The target is a DUF1993 domain-containing protein.

Target sequence: MSLTMYQASIPSFVRMLGNLSTILDKAAAHAEAKKIDASIFINARLAPDMYPLNRQVQIATDLVKGCAARLAGIEVPSYEDNETTFPELQARIAKTVVFLQSVAAAQIDGSEEREITLKFGSKEAHFLGQAYLLDFVYPNFHFHLTTAYAILRHNGVEIGKMDYIGGY

Starting minibinder: EVDFDDLSEDEKEYVEHQASEGADGPGDFDDGDPDSPKVRERLARDIKNSSPEDKARMRAWLARRR

Folding the sequences together gives this model.
Amino acid sequence: MSLTMYQASIPSFVRMLGNLSTILDKAAAHAEAKKIDASIFINARLAPDMYPLNRQVQIATDLVKGCAARLAGIEVPSYEDNETTFPELQARIAKTVVFLQSVAAAQIDGSEEREITLKFGSKEAHFLGQAYLLDFVYPNFHFHLTTAYAILRHNGVEIGKMDYIGGY
Amino acid sequence: EVDFDDLSEDEKEYVEHQASEGADGPGDFDDGDPDSPKVRERLARDIKNSSPEDKARMRAWLARRR
């Protein structure tokens, strides 16, 4: 009857990471076709105080990785943040998808009121699981996905909203 | 392998700002501590991989914040 915490999280995260992977493939192909050094795209940013493309992808993958682990009550896997190429970013996405798919619905369902604490240096943010998913993870994840999209679009990669949303 | 201590003073100021106040935060779930070696090293790598044009834009941006 109602949407479960699993149905509201893992399948959508996997789908959107797949869309990001396709966008990154188009960016790599664009760079190759135009004889542009791929590092120009990897290190591109929209503003001096915003993160470059590779960091946007790293944060996006970390957000959904952390979400799945915290809602399931398991340890968050730790990844190195050292990607400097499109193939390395694709490997990070693939590794994240494998982890997301390893989390069973039974581990996540019922987490609506699970207490989640995030630490940012000396500060803490406290959530219940549903608010964590809907009010923190969703806007954050889509912010970084959209920013990754916008960096590439701004730099001439021929992508649009349908690449971001994916087919329906 | 970029060491934070090898950054110029402007680059150090940028890293300190981005670690605590970056326009794209909050979002770092692997380490919430802005003073951690991991966060500092990542930001230092980011600067060193930036184009000369972007480094100049970062410096100009820092100057305008005063």
């Amino acid at each position: 009857m109602s949407l479960t915490m699993y149905q509201a999280s893992i399948p959508s995260f996997v789908r959107m990471l797949g869309n990001l992977s396709t966008i990154l493939d188009k960016a790599a192909a664009h760079a190759e076709a135009k004889k542009i050094d791929a590092s120009i795209f990897i290190n591109a940013r929209l503003a001096p105080d915003m993160y470059p493309l590779n960091r946007q992808v790293q944060i996006a993958t970390d957000l959904v990785k952390g979400c799945a682990a915290r809602l399931a009550g398991i340890e968050v896997p730790s990844y190195e943040d050292n990607e400097t190429t499109f193939p390395e970013l694709q490997a990070r996405i693939a590794k994240t998808v494998v982890f997301l798919q390893s989390v069973a619905a039974a581990q996540i369902d019922g987490s609506e009121e699970r207490e989640i604490t995030l630490k940012f240096g000396s500060k803490e943010a406290h959530f219940l699981g549903q608010a964590y998913l809907l009010d923190f993870v969703y806007p954050n994840f889509h912010f970084h996905l959209t920013t990754a999209y916008a960096i590439l679009r701004h730099n001439g990669v021929e992508i649009g909203k349908m690449d971001y949303i994916g087919g329906y | 392998e970029v060491d934070f201590d090898d950054l110029s003073e402007d680059e150090k100021e940028y890293v300190e700002h981005q670690a605590s106040e970056g326009a794209d935060g909050p979002g770092d779930f692997d380490d919430g501590d802005p003073d951690s070696p991991k966060v500092r090293e990542r930001l230092a790598r980011d600067i060193k991989n930036s184009s000369p044009e972007d480094k100049a834009r970062m410096r100009a941006w820092l100057a305008r914040r005063r």

All structures and outcomes here were computed rather than measured, with each effect judged by comparing predicted interfaces.

In the first round, Asp46Glu was predicted to be harmful. The binder's Asp46, in helix 2, had rested against target Pro52, and with glutamate no reliable pose emerged. The charge was unchanged, so the extra length was the likely problem.

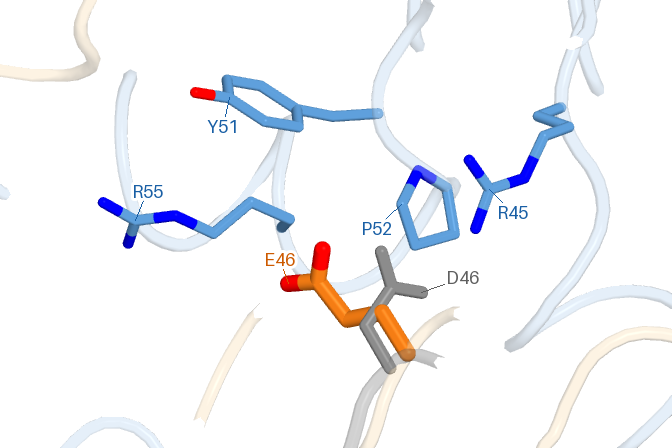
Asp46Glu near target Arg45 and Pro52, with the old side chain gray, the new one orange and target residues blue. Only one of the repeated predictions is pictured each time, with dashes for its possible hydrogen bonds; some don't hold up in repeat predictions, and the text doesn't count them.

Gly22Asn + Asp30Tyr came out as very harmful in the prediction. These binder loop residues had only grazed target Asp49 and Asp62, respectively, and the variant could not be placed with confidence. Such faint contacts explained little.

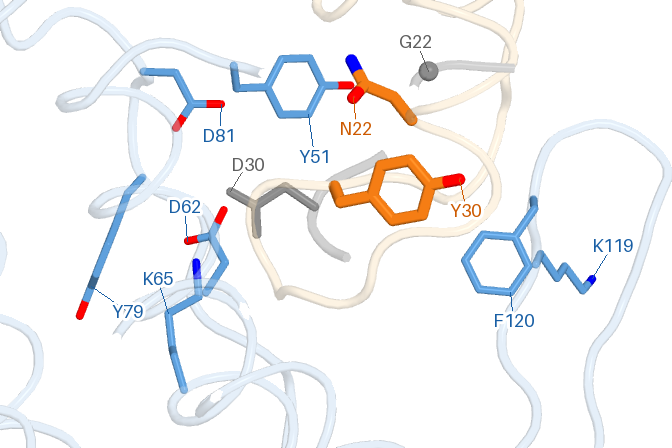
Gly22Asn + Asp30Tyr laid onto the earlier pose, with target Tyr51, Asp62 and Phe120.

Asp24Leu was predicted to do great harm. From the binder's loop, Asp24 had packed against target Met50, Tyr51 and Phe143 while hydrogen bonding to Gln56 and the Tyr51 backbone. Leucine is similar in size but cannot make those bonds, which probably explained why the pose became uncertain.

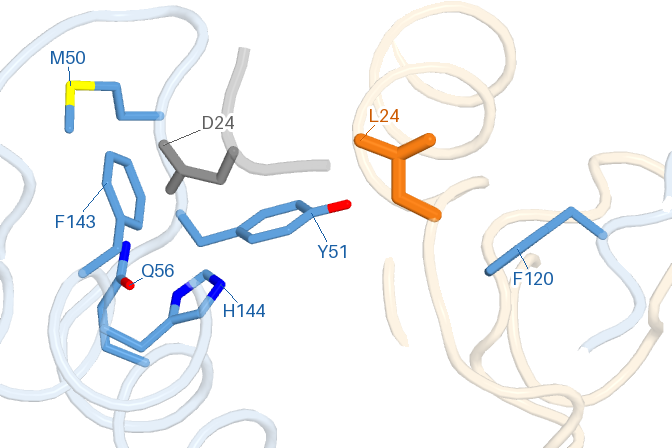
Asp24Leu laid onto the earlier pose, among target Met50, Tyr51, Gln56 and Phe143.

The next round, Asp30Tyr + Asp46Gly, was predicted to be harmful and gave no dependable pose. Glycine removed the side chain that had met target Pro52, but tyrosine at binder position 30 could equally have been responsible.

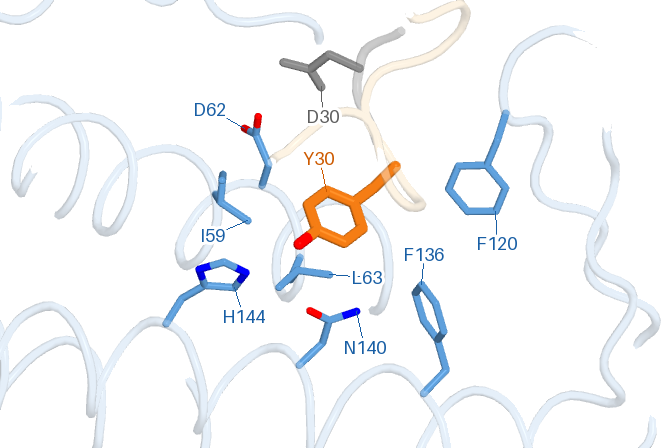
Asp30Tyr laid onto the earlier pose, near target Ile59, Asp62 and Leu63.

For Phe29Trp + Asp33Tyr, the prediction was severe harm. In the binder's loop, Phe29 had lain against target Leu63, Arg70, Leu118 and Phe136, while Asp33 just brushed Gly121. No convincing pose remained, perhaps because one or both larger rings were hard to accommodate.

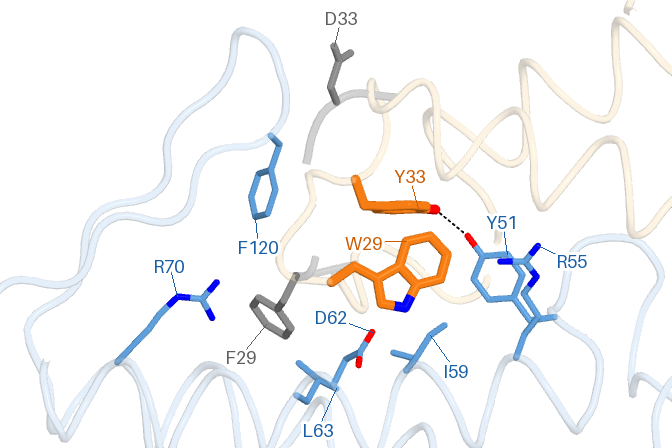
Phe29Trp + Asp33Tyr, with target Asp62, Leu63, Arg70 and Phe120.

Gly22Ala was predicted to be helpful and replaced the starting sequence as the best design so far. Where glycine had scarcely reached target Asp49, alanine packed against target Tyr51. A methyl group plausibly supplied a little nonpolar contact, and may also have steadied the loop.

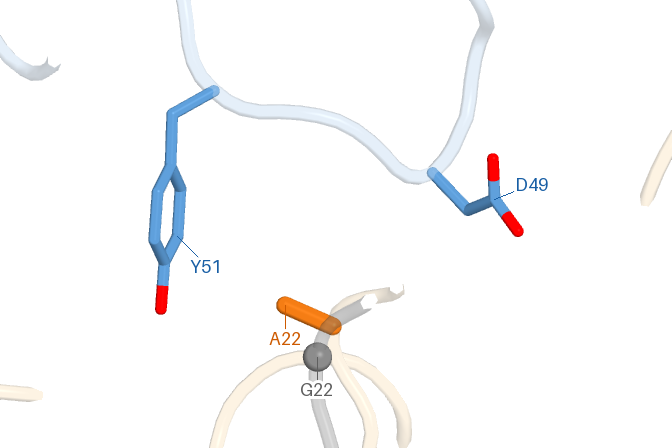
Gly22Ala beside target Asp49 and Tyr51.

Gly25Ile + Phe29Ser was computed to be very harmful. Binder Gly25 had lightly touched target Tyr51, and Phe29 had by then settled against target Phe120 and Phe136. The variant had no trustworthy pose, which could reflect either crowding of the loop by isoleucine or loss of the aromatic ring.

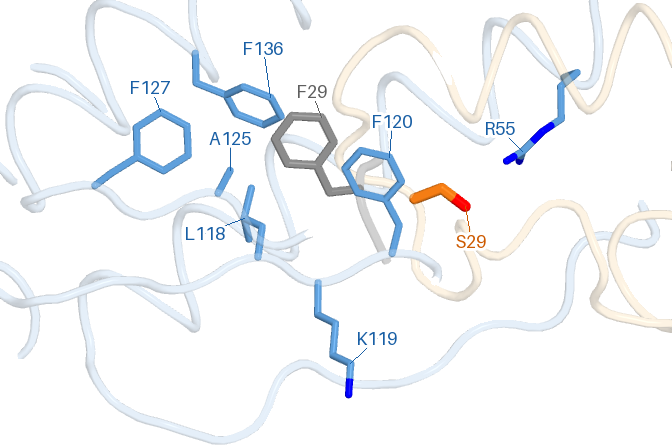
Phe29Ser laid onto the earlier pose, near target Phe120 and Phe136.

Ser50Ala + Met58Ile was predicted to be very helpful, and both mutations joined Ala22 in the best design so far. Binder loop residue 50 gave up its hydrogen bond to target Arg45, while residue 58, in helix 3, went from packing against target Arg45 and Pro48 to Pro48 alone. Binder Asp54 now lay against that arginine and formed a salt bridge with it. The pair may have made room for this charge pairing, though neither mutation could be credited alone.

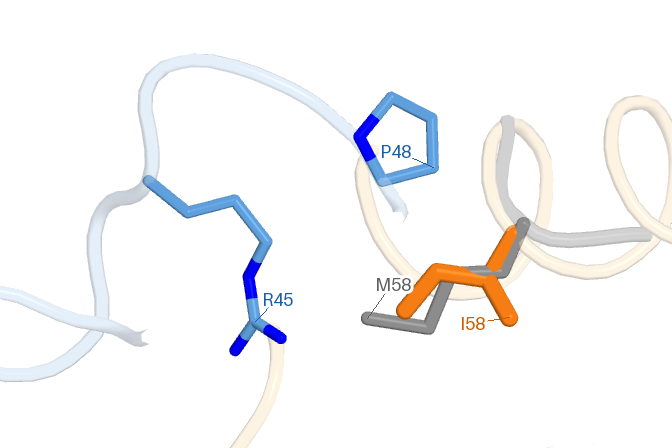
Met58Ile beside target Arg45 and Pro48.

Arg57Ala was predicted to be harmless, but brought no gain and was not kept. Both side chains at this helix 3 position made only glancing contact with target Pro48, suggesting that it contributed little.

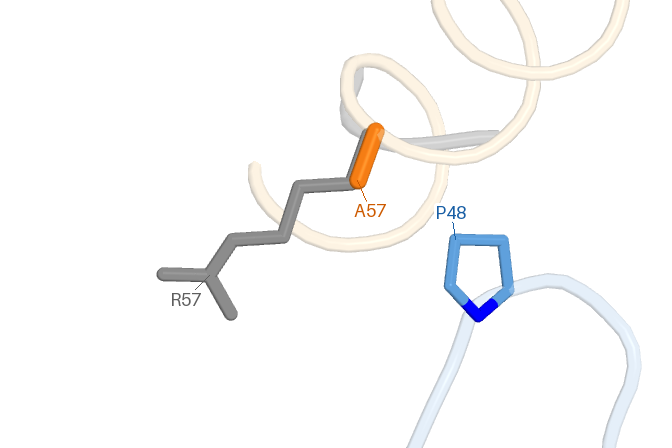
Arg57Ala next to target Pro48.

Gln18Leu + Trp61Leu was very harmful by prediction. In binder helix 1, Leu18 packed against target Asp49 and Tyr51 but could not make glutamine's hydrogen bond to the Asp49 backbone. In helix 3, Leu61 still met target Pro48 and Asp49, as tryptophan had, and binder Arg57 moved against Pro48. However, binder Tyr14 lost its bond to the Pro48 backbone, and the Asp54 salt bridge disappeared. Nonpolar contact apparently could not replace these polar links.

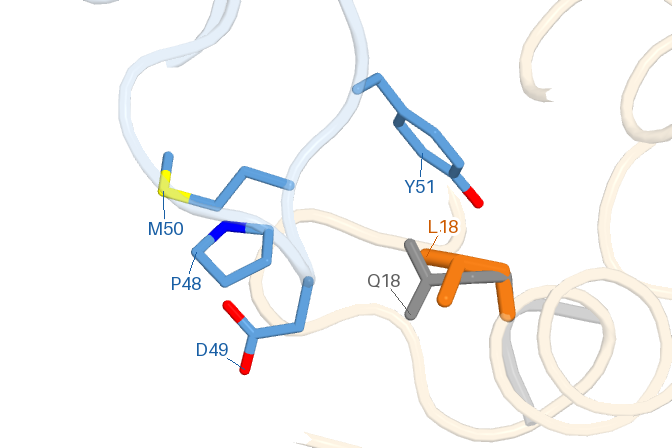
Gln18Leu against target Pro48, Asp49, Met50 and Tyr51.

The prediction for Phe29Tyr + Leu43Gly was a helpful change, and the pair was carried into the best design so far. Binder Phe29 had been contacting target Lys119 and Phe120, whereas tyrosine kept only Lys119. In helix 2, Leu43 had grazed target Tyr51, and glycine made no consistent contact. The gains lay elsewhere: the binder's Gln18 backbone hydrogen bonded to target Tyr51, and binder Lys38 bonded to the target's Tyr79 backbone and paired with Asp81. A small resettling of the binder seemed likely, but which mutation caused it was unresolved.

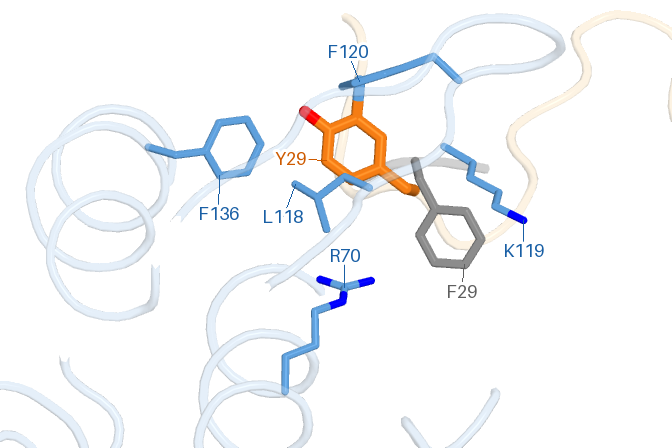
Phe29Tyr near target Leu118, Lys119 and Phe120.

Gly27Val + Ala50Leu was predicted to be highly harmful. These small binder loop residues had made only marginal contact with target Ile59 and Arg45, respectively, and enlarging them left the pose uncertain. Valine may have restricted the loop, or leucine may have intruded on the salt bridge to target Arg45.

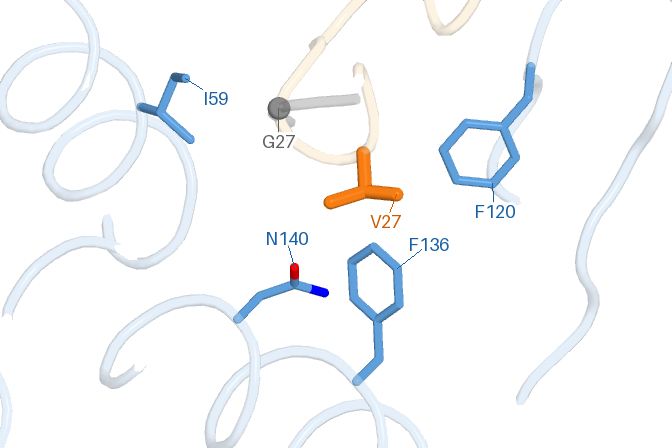
Gly27Val near target Ile59, Phe120 and Phe136.

Ala22Ile + Asp24Ala was likewise predicted to be very harmful. Ile22 still met target Tyr51, but Ala24 lost all of aspartate's contacts and only skimmed target Phe120 and Phe136. The binder shifted: its Tyr14 and Gln18 gained packing, but Gln18 and Ala23 lost their hydrogen bonds to target Asp49, and its Asp28 came near the like-charged target Asp62. As with Asp24Leu, this fitted an anchoring role for Asp24, although isoleucine could have contributed.

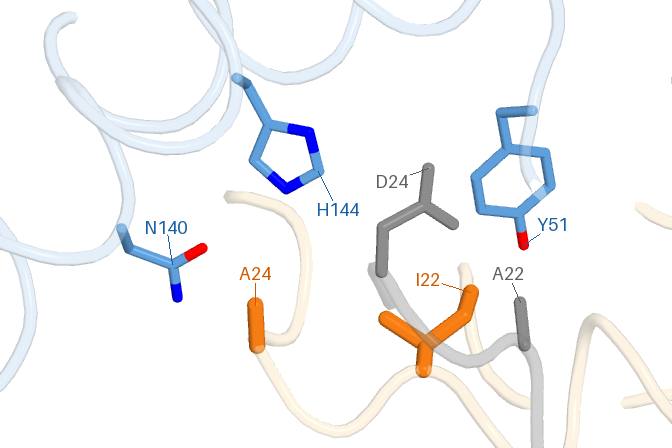
Ala22Ile + Asp24Ala with the old binder laid onto the new pose, near target Tyr51, Asn140 and His144.

On its own, Ile58Tyr was predicted to be very harmful. Tyrosine still packed against target Pro48, but binder Tyr14 and Gln18 lost their bonds to the backbone of target Pro48 and Asp49. The bulky ring probably pushed helix 1 out of position.

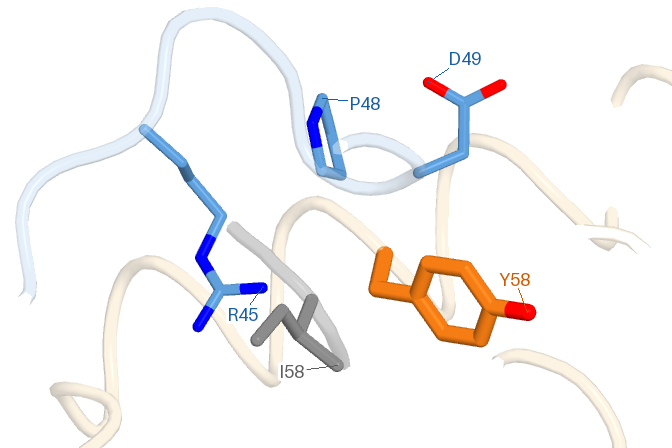
Ile58Tyr beside target Arg45, Pro48 and Asp49.

Asp46Tyr, too, was computed to be strongly harmful. By this stage binder Asp46 formed a salt bridge with target Arg45 as well as touching Pro52, whereas tyrosine merely leaned on the arginine. The hydrogen bonds from binder Gln18 to target Asp49 and from Lys38 to target Tyr79 also went, as did Ala23's packing on Asp49. Together with the glutamate result, this suggested that both charge and short length mattered.

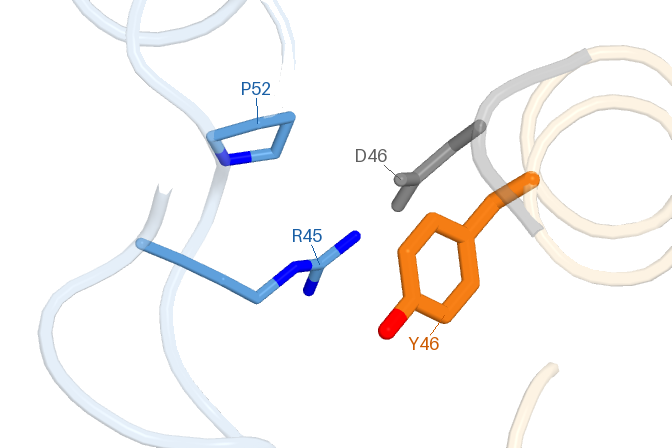
Asp46Tyr with target Arg45 and Pro52.

Gln18Gly was predicted to be very harmful. The backbone bond to target Tyr51 survived, but the packing and hydrogen bond at target Asp49 vanished. As in the round with Leu18, binder Tyr14 lost its bond to target Pro48 and Asp54 lost its salt bridge, implying that the glutamine side chain helped hold a wider network together.

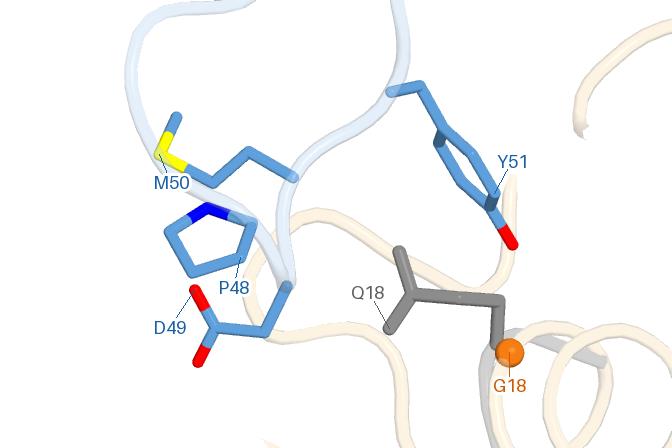
Gln18Gly beside target Pro48, Asp49, Met50 and Tyr51.

Asp46Phe + Asp54Glu was predicted to cause major harm. Both binder aspartates had formed salt bridges with target Arg45, and the variant gave no reliable pose. Phenylalanine removed one charge and glutamate extended the other, so either could have upset the arrangement.

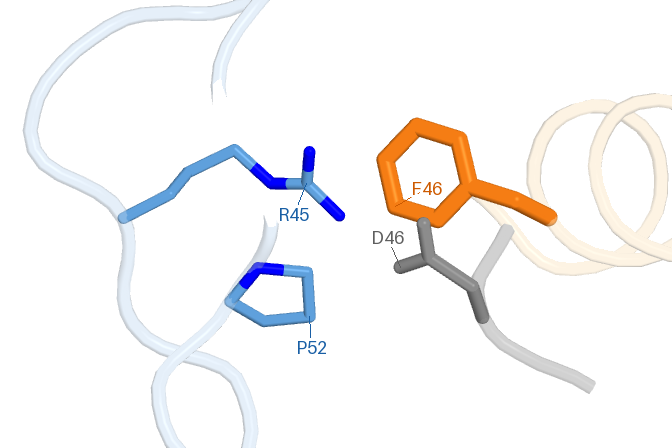
Asp46Phe near target Arg45 and Pro52.

The best design overall carried Gly22Ala + Phe29Tyr + Leu43Gly + Ser50Ala + Met58Ile. Its interface was modelled with confidence and was predicted to be far better than that of the starting design.

Final sequence: EVDFDDLSEDEKEYVEHQASEAADGPGDYDDGDPDSPKVRERGARDIKNASPEDKARIRAWLARRR

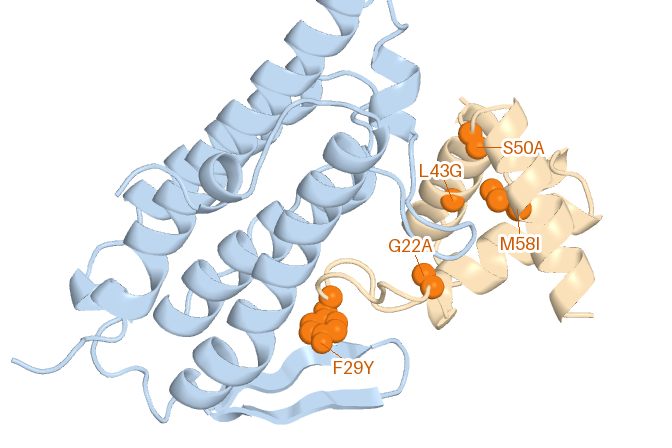
The final complex, with the target pale blue, the binder pale orange and side chains that differ from the start as orange spheres.

Against this target, the predictions favored a binder that grips the loop from Arg45 to Pro52 with well-placed polar groups. Binder Tyr14, Gln18, Ala23 and Asp24 hydrogen bonded to that loop's backbone, with Gln18 and Asp24 best supported by mutation. Short acidic side chains at binder positions 46 and 54 paired with target Arg45, while binder Lys38 and Arg42 answered target Asp81. Nonpolar contacts worked best at modest size, with Ala22 against target Tyr51 and Ile58, alongside Trp61, against target Pro48. The better designs also kept an aromatic ring at binder position 29 and a small residue at 50, though neither was tested alone, while Arg57 appeared dispensable.

The predictions disfavored removing the hydrogen-bonding side chains at binder positions 18 and 24, lengthening or neutralizing Asp46, and putting a bulky ring at 58. Every variant that replaced binder loop glycine 22, 25 or 27 with something larger than alanine also fared badly, although always alongside a second mutation.